# Mutating a minibinder against a PaaI family thioesterase

The target is a PaaI family thioesterase from Coprococcus.

Target sequence: MLSKEMQEKLMGEIKRSDKFIELIGIKIIEADEGYCKAELKVDDCHLNPLGTVHGGCLYTLADTVAGFAAASCGFEGPTLSGNMYFLRPTMGVKKLTCESRVVKNGKRIRVVEATIYGDNGQEIARSLLEYMDMQREMVVK

Starting binder sequence: SARLERRLDFALLLGARQFHQAKREASQAGELTPEVEAQFFREMFDRAQRSYARIEREHAEEEAQ

A model of the two together, with the target as the first chain:
């Protein structure tokens, strides 16, 4: 049985939502100790007119998953920078899997690597993201 | 400690996120009922309790080293 304090905090978190993560449909599979794994089922709303996954959707997936990896270590702050290399076309891809891992756990900046895979485990994209350390009470996006 | 508290708070956030994700998936599949939602809610609480116990135990072990 959760303590009354834990129940109140959990109910508060249930009332908050990340509407953008929900709109995109990102499903967090696991996250802890500087790691996060998530999936995204590809639907028509994610595609550009050519039928490939929109590059901005891929970036959103990576940034979201990397942010959770940083948050899982008790670190939370805004994205300072991010890049993405688009390594393989996404025509026909039905599911994307993203894994992220904190690679630099500095006092001011947290560096996180994220990689996106397609249906057959092929590497779709990779990203290195930097988050500013606010060193304050955690606020998860 | 502040780090311990942050880890505990993250476990609650993750549980709440996964609860909303499960509801959304079930709703999109036409499978969300009050009974199914109540089950997701119970699973979220059970998972949060186990995570709390694990995190507190890990913290105590780190302090002992």
């Amino acid at each position: 049985m959760l303590s009354k304090e834990m129940q109140e905090k959990l109910m508060g978190e249930i009332k908050r939502s990340d509407k953008f993560i929900e709109l995109i449909g990102i499903k967090i599979i696991e996250a802890d100790e500087g790691y996060c794994k998530a999936e995204l089922k590809v639907d028509d709303c994610h595609l550009n007119p050519l039928g490939t996954v929109h590059g901005g959707c891929l970036y959103t997936l990576a940034d979201t998953v990397a942010g959770f990896a940083a948050a899982s270590c008790g670190f939370e702050g805004p994205t300072l920078s991010g890049n993405m290399y688009f390594l393989r076309p996404t025509m026909g891809v039905k599911k994307l899997t993203c894994e992220s891992r904190v690679v630099k756990n500095g006092k001011r900046i947290r560096v996180v690597e994220a990689t996106i895979y397609g249906d057959n485990g092929q590497e779709i994209a990779r990203s290195l993201l930097e988050y500013m350390d606010m060193q304050r009470e955690m606020v998860v996006k | 400690s502040a780090r311990l508290e942050r880890r505990l708070d993250f476990a609650l956030l993750l549980g709440a996120r996964q609860f909303h994700q499960a509801k959304r998936e079930a709703s999109q599949a036409g499978e969300l009922t009050p009974e199914v939602e109540a089950q997701f809610f119970r699973e979220m609480f059970d998972r949060a309790q186990r995570s709390y116990a694990r995190i507190e135990r890990e913290h105590a072990e780190e302090e002992a080293q």

All structures and binding effects here are computed, not measured.

## Phenylalanine 10 to tyrosine, leucine 14 to phenylalanine

On the binder's first helix, Phe10 rests against the target's Ala31, Phe68, Ala71 and Ser72, while Leu14 meets target Ile28. With both enlarged, is the mutant predicted to bind more strongly or more weakly than the starting design?

Far more weakly, and it has no reliable placement. This largely nonpolar patch may lack room for the hydroxyl, the extra ring or both. The starting design remains the current lead.

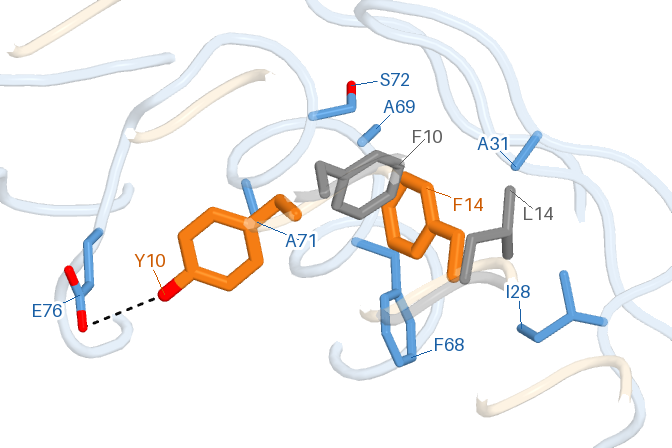
Phenylalanine 10 to tyrosine and leucine 14 to phenylalanine, with old side chains gray, new ones orange and target residues, including Ile28 and Phe68, blue. Throughout, dashed lines are the polar contacts of just the one model drawn; the text counts only contacts that most of the models share.

## Arginine 7 to alanine

The binder's Arg7, on the first helix, only grazes target Asp32, Glu33 and Ser72. Is trimming it to alanine expected to raise affinity over the current lead?

No, a large decrease is expected, and the binding mode becomes uncertain. Though lightly engaged, the positive side chain may help by attracting the two acidic target residues.

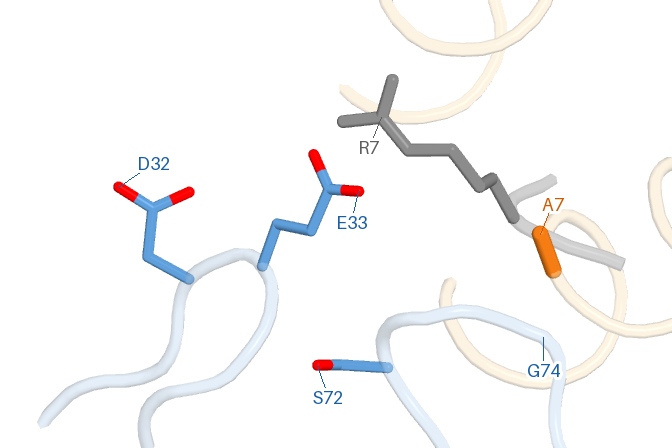
Arginine 7 to alanine, beside target Asp32, Glu33 and Ser72.

## Glutamine 21 to arginine, tyrosine 52 to leucine

Binder Gln21, on the first helix, touches target Lys27 and hydrogen-bonds to the backbone of target Ile28. Tyr52, on the second, contacts target Met6. Does changing both make a better, worse or equivalent binder?

A far worse one is predicted, with no dependable fit. Neither mutation can be blamed individually from this pair.

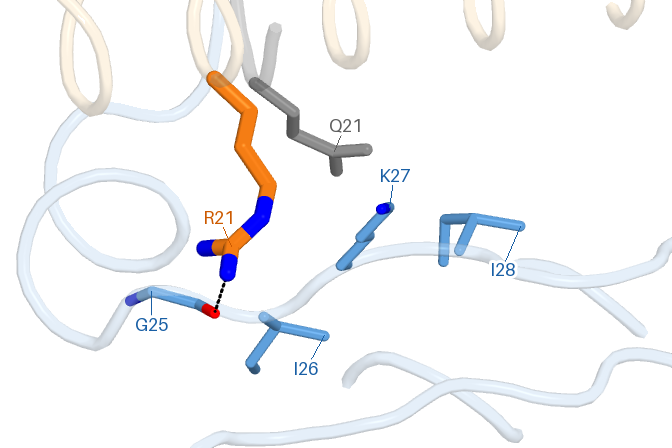
Glutamine 21 to arginine, near target Lys27 and Ile28.

## Arginine 7 to glutamate, alanine 16 to serine

Binder Arg7 brushes target Asp32, Glu33 and Ser72, and Ala16, further along the same helix, lies against target Glu13 and Ile14. Is this mutant a stronger or weaker binder than the current lead?

Much weaker, by prediction, and its position is unresolved. Glutamate could repel the target's acidic pair, while serine may put a hydroxyl against a nonpolar side chain.

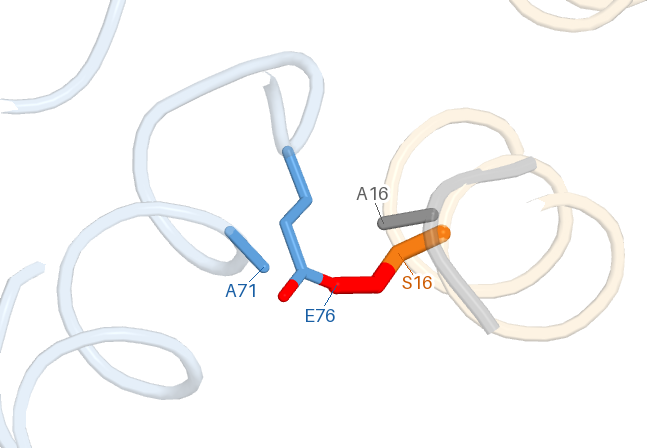
Alanine 16 to serine, with the old binder overlaid on the new pose near target Ala71 and Glu76.

## Alanine 48 to glutamate

Ala48, on the binder's second helix, scarcely reaches target Leu2 and Met6. Should glutamate here increase affinity?

No, predicted affinity drops steeply, and no trustworthy arrangement emerges. A likely reason is the cost of pulling a charged group out of water and setting it beside hydrophobic residues.

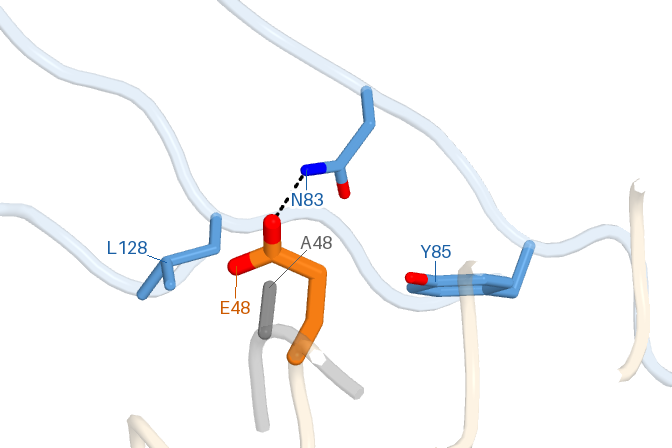
Alanine 48 to glutamate, with the old binder superimposed on the new pose near target Asn83, Tyr85 and Leu128.

## Glutamine 21 to arginine

Binder Gln21, which contacts target Lys27 and the backbone of target Ile28, now changes alone. Is the mutant better than the current lead, worse or equivalent?

Far worse in the prediction, with no settled placement, so this mutation is damaging by itself in the starting design. In this setting, arginine may forfeit the backbone hydrogen bond or bring positive charge too near target Lys27.

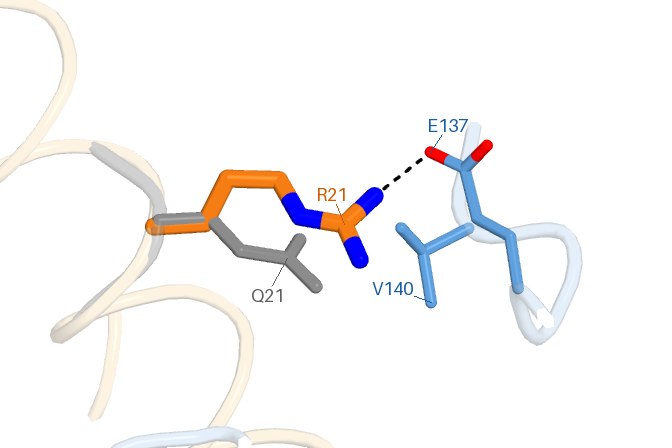
Glutamine 21 to arginine, with the old binder overlaid on the new pose near target Glu137 and Val140.

## Aspartate 9 to methionine, leucine 12 to isoleucine

On the binder's first helix, Asp9 forms a salt bridge with target Lys9, and Leu12 leans on target Lys9 and Leu10. Which describes the double mutant, stronger or weaker?

Weaker, as computed, and its contacts are uncertain. Methionine cannot form the salt bridge, and isoleucine branches nearer the backbone, which may alter packing. Their effects cannot be separated here.

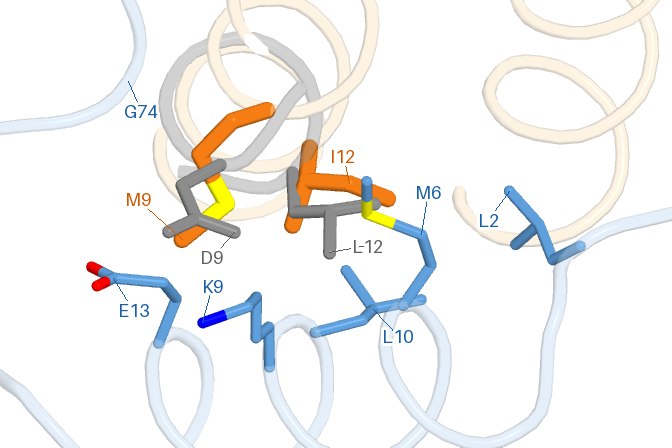
Aspartate 9 to methionine and leucine 12 to isoleucine, near target Met6, Lys9 and Leu10.

## Alanine 48 to phenylalanine, tyrosine 52 to phenylalanine

Binder Ala48 lightly touches target Leu2 and Met6, and Tyr52, a helical turn away, rests on target Met6. Are two phenylalanines expected to improve affinity?

No, a decrease is expected, and the binder cannot be placed reliably. A rigid ring may be too bulky at position 48, although the loss of tyrosine's hydroxyl could also contribute.

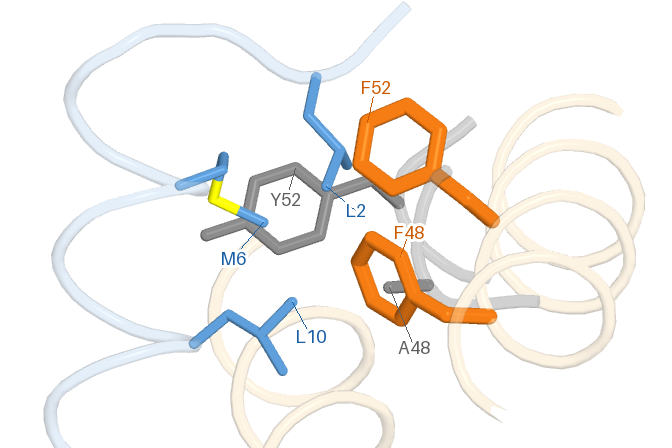
Alanine 48 to phenylalanine and tyrosine 52 to phenylalanine, beside target Leu2, Met6 and Leu10.

## Phenylalanine 10 to tyrosine, alanine 16 to leucine

Binder Phe10 occupies the patch around target Phe68, while binder Ala16 sits against target Glu13 and Ile14. Does enlarging both leave the design better, worse or unchanged?

Predicted binding is far worse, with no well-defined complex. Both mutants carrying Tyr10 fare badly, casting suspicion on the hydroxyl, but neither isolates it. Leucine may also crowd position 16.

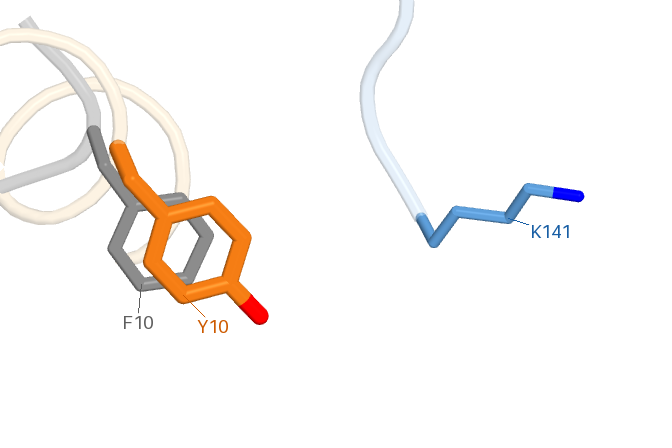
Phenylalanine 10 to tyrosine, with the old binder superimposed on the new pose near target Lys141.

## Leucine 14 to isoleucine, histidine 20 to asparagine

On the binder's first helix, Leu14 meets target Ile28, while His20 touches target Ile14 and hydrogen-bonds to its backbone. Is this mutant stronger or weaker than the current lead?

It is predicted to be far stronger and becomes the current lead. Binder Ile14 reaches target Ala31 and Phe68 as well as Ile28, and binder Asn20 preserves histidine's interactions. Binder Phe10 and Arg17 gain contacts with target Asp32 and Ile28, respectively. Isoleucine's shape may suit the hydrophobic patch better, though the two mutations share the credit.

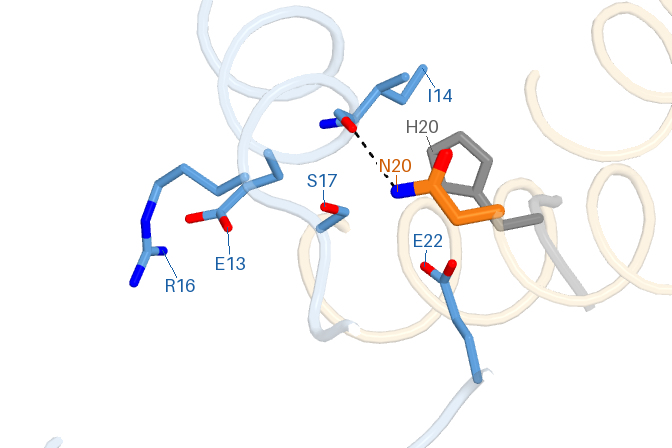
Histidine 20 to asparagine, near target Glu13, Ile14 and Ser17.

## Phenylalanine 10 to threonine, arginine 54 to threonine

Binder Phe10 now contacts target Ala31, Asp32, Phe68, Ala71 and Ser72. Arg54, on the binder's second helix, forms a salt bridge with target Asp32. Should two threonines raise affinity?

No, a large fall is expected. Binder Thr10 still touches target Ala71 and Ser72 and hydrogen-bonds to the former's backbone, but loses the other contacts. The salt bridge disappears, and binder Gln18 replaces Arg17 against target Ile28. The new hydrogen bond probably cannot repay the lost aromatic packing and charge pairing.

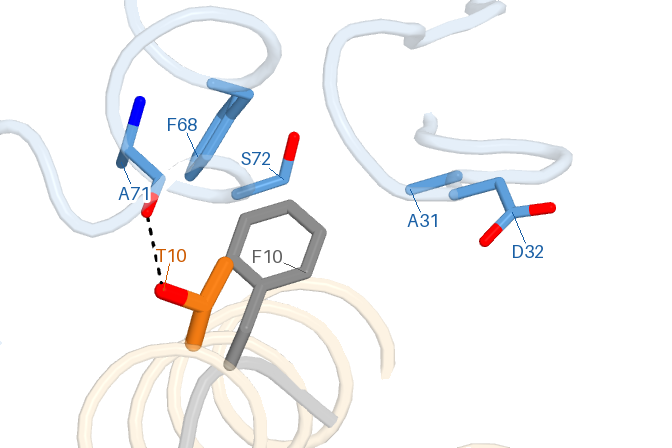
Phenylalanine 10 to threonine, among target Ala31, Phe68, Ala71 and Ser72.

## Arginine 24 to phenylalanine, alanine 48 to isoleucine

Arg24, on the binder's first helix, lies against target Glu22 and hydrogen-bonds to its backbone. Binder Ala48 just grazes target Leu2. Is the mutant better, worse or equivalent?

Better, by prediction, and both mutations carry forward. Binder Phe24 contacts target Glu22 and Leu23, while binder Ile48 reaches target Leu2 and Leu10. Added hydrophobic packing at either site may outweigh the loss of the hydrogen bond and of contacts from binder Leu12, Gln21 and Phe45 to target Leu10, Lys27 and Gln7, respectively.

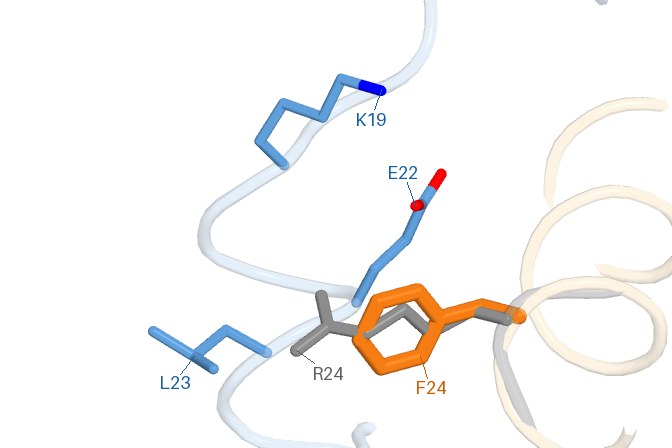
Arginine 24 to phenylalanine, beside target Lys19, Glu22 and Leu23.

## Aspartate 9 to arginine

Binder Asp9 rests against target Lys9 and pairs with its charge. Does reversing the binder's charge here give stronger or weaker binding?

Neither: predicted binding is about equal, and the current lead stays. Binder Arg9 puts positive charge close to target Lys9 at little apparent cost, perhaps because water screens the interaction.

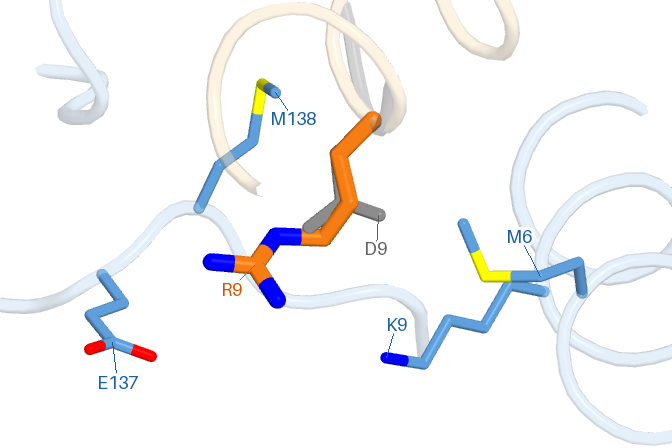
Aspartate 9 to arginine, near target Met6, Lys9 and Glu137.

## Arginine 7 to valine, leucine 8 to glutamine

In the current lead, Arg7 forms salt bridges with target Asp32 and Glu33, while neighbouring binder Leu8 has no consistent target contact. Is replacing both expected to increase affinity?

No, a sharp decrease is expected, and the placement becomes unreliable. The lost positive charge is the likelier cause, since alanine at position 7 is damaging alone in the starting design.

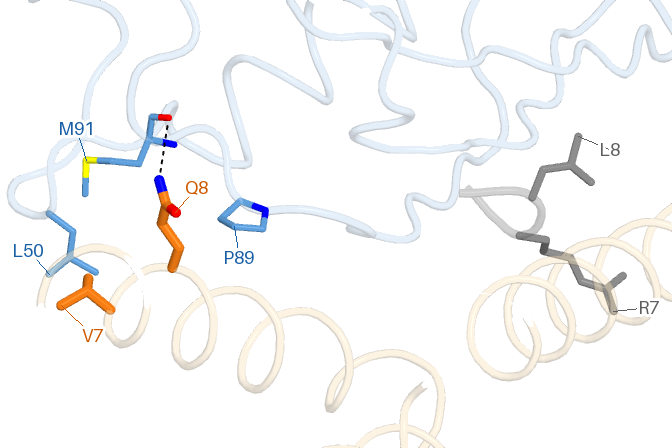
Arginine 7 to valine and leucine 8 to glutamine, with the old binder overlaid on the new pose near target Leu50, Pro89 and Met91.

## Glutamine 21 to arginine, phenylalanine 24 to tyrosine

Binder Gln21 now touches target Gly25 and Ile26, and binder Phe24 meets target Glu22 and Leu23. Is this mutant better, worse or equivalent?

Roughly equivalent, as modelled, and neither mutation is kept. Binder Arg21 forms a salt bridge and a backbone hydrogen bond with target Glu22 and touches target Gly25 and Lys27. However, binder Tyr24 lacks the contact with target Leu23, and binder Glu25 loses its salt bridge to target Lys27. Gains and losses may cancel, and arginine's effect seems to depend on the surrounding sequence.

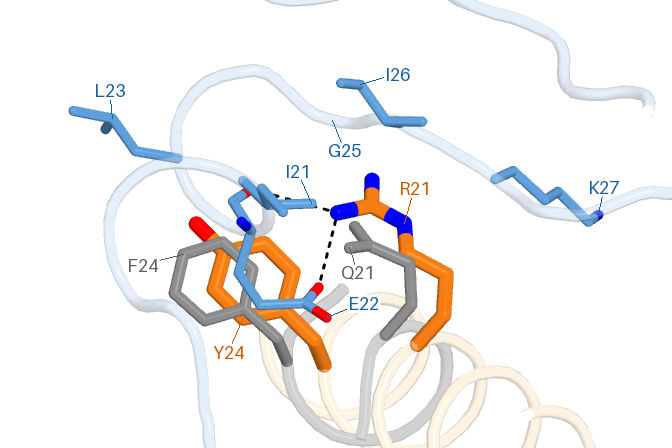
Glutamine 21 to arginine and phenylalanine 24 to tyrosine, near target Glu22, Leu23 and Lys27.

## Aspartate 9 to serine

Binder Asp9 still pairs with target Lys9. With a small, neutral serine there, is binding stronger or weaker?

Neither, according to the prediction, so aspartate stays. Serine hardly reaches target Lys9, again suggesting that this salt bridge contributes little to the current lead.

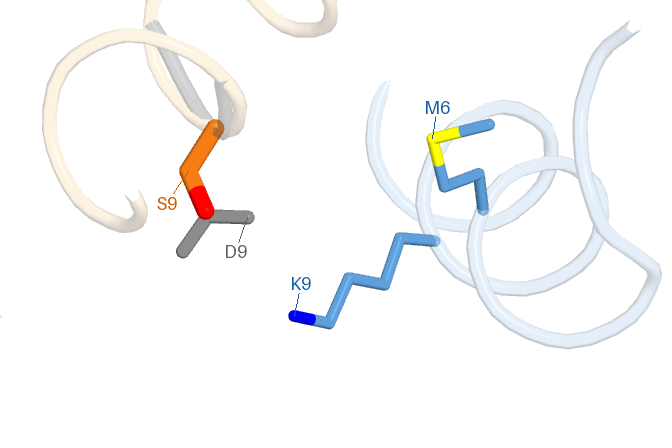
Aspartate 9 to serine, beside target Met6 and Lys9.

## Tyrosine 52 to valine

Binder Tyr52 now lies against target Leu2 and Met6. Is the smaller valine expected to raise affinity?

Yes, an increase is expected, and this mutant becomes the current lead. Valine only brushes target Met1, Leu2 and Met6, so the contacts do not explain the gain. Removing the ring might ease crowding near binder Ile48.

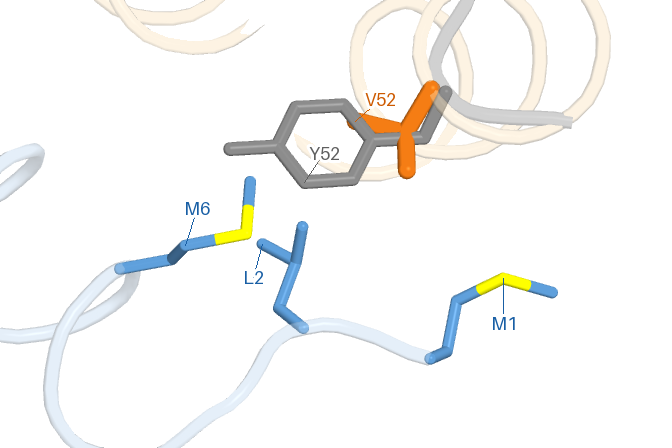
Tyrosine 52 to valine, near target Met1, Leu2 and Met6.

## Isoleucine 14 to lysine, glutamine 21 to leucine

Binder Ile14 nestles against target Ile28, Ala31 and Phe68. Binder Gln21 now touches target Gly25 and hydrogen-bonds to the backbone of target Glu22. Is the mutant better than the current lead, worse or equivalent?

It is predicted to be far worse and is set aside. Binder Lys14 retains only target Ile28, and binder Leu21 meets target Glu22 and Lys27 without the hydrogen bond. Despite new contacts elsewhere, binder Arg7 loses target Glu33 and binder Phe10 loses target Asp32. A charge in the hydrophobic patch is a plausible cause, though leucine may contribute.

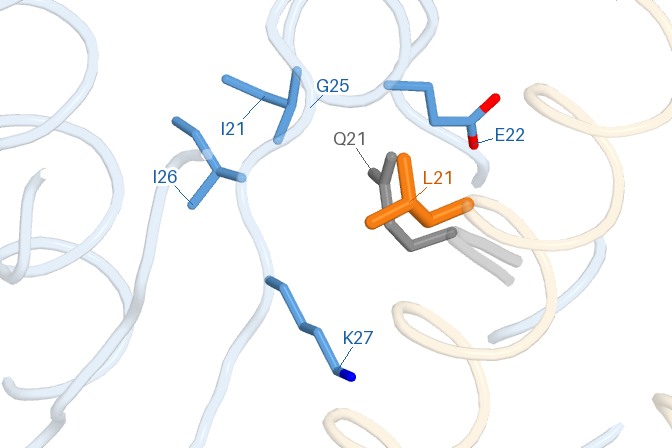
Glutamine 21 to leucine, near target Glu22, Gly25 and Lys27.

## What does this target want from a binder?

The best design combines leucine 14 to isoleucine, histidine 20 to asparagine, arginine 24 to phenylalanine, alanine 48 to isoleucine and tyrosine 52 to valine. Its interface is confidently modelled, and its predicted binding is far better than the starting design's.

Final binder sequence: SARLERRLDFALLIGARQFNQAKFEASQAGELTPEVEAQFFREMFDRIQRSVARIEREHAEEEAQ

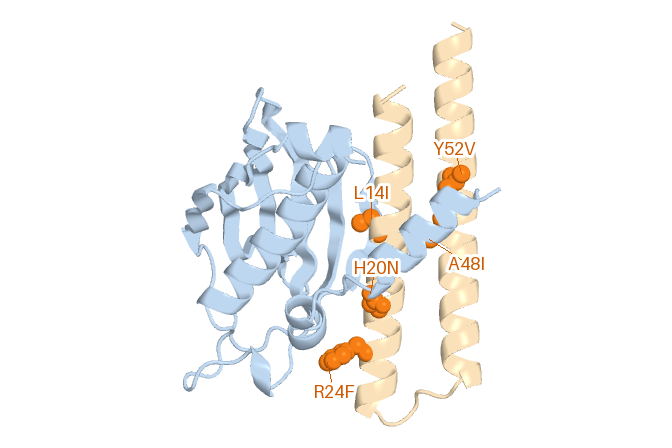
The whole final complex, with the target pale blue, the binder pale orange and side chains that differ from the start as orange spheres.

The predictions favor a hydrophobic centre, with binder Phe10 and Ile14 covering the target patch of Ile28, Ala31, Phe68 and Ala71. Beside it, they favor positive charge facing target Asp32 and Glu33, most clearly from binder Arg7 and possibly from Arg54. Further along the first helix, binder Asn20 and Gln21 supply hydrogen bonds to the target's backbone, and Phe24 reaches target Leu23. On the second helix, the favored pairing is isoleucine at 48, against target Leu2 and Leu10, with a compact valine at 52. Of the retained mutations, only that valine is tested alone.

The predictions disfavor removing binder Arg7 or placing glutamate at 48. Paired mutations also caution against tyrosine or threonine at 10, lysine or phenylalanine at 14, serine or leucine at 16, and phenylalanine at 48. Arginine at 21 is risky and appears to depend on context, while position 9 tolerates serine or arginine with no predicted gain.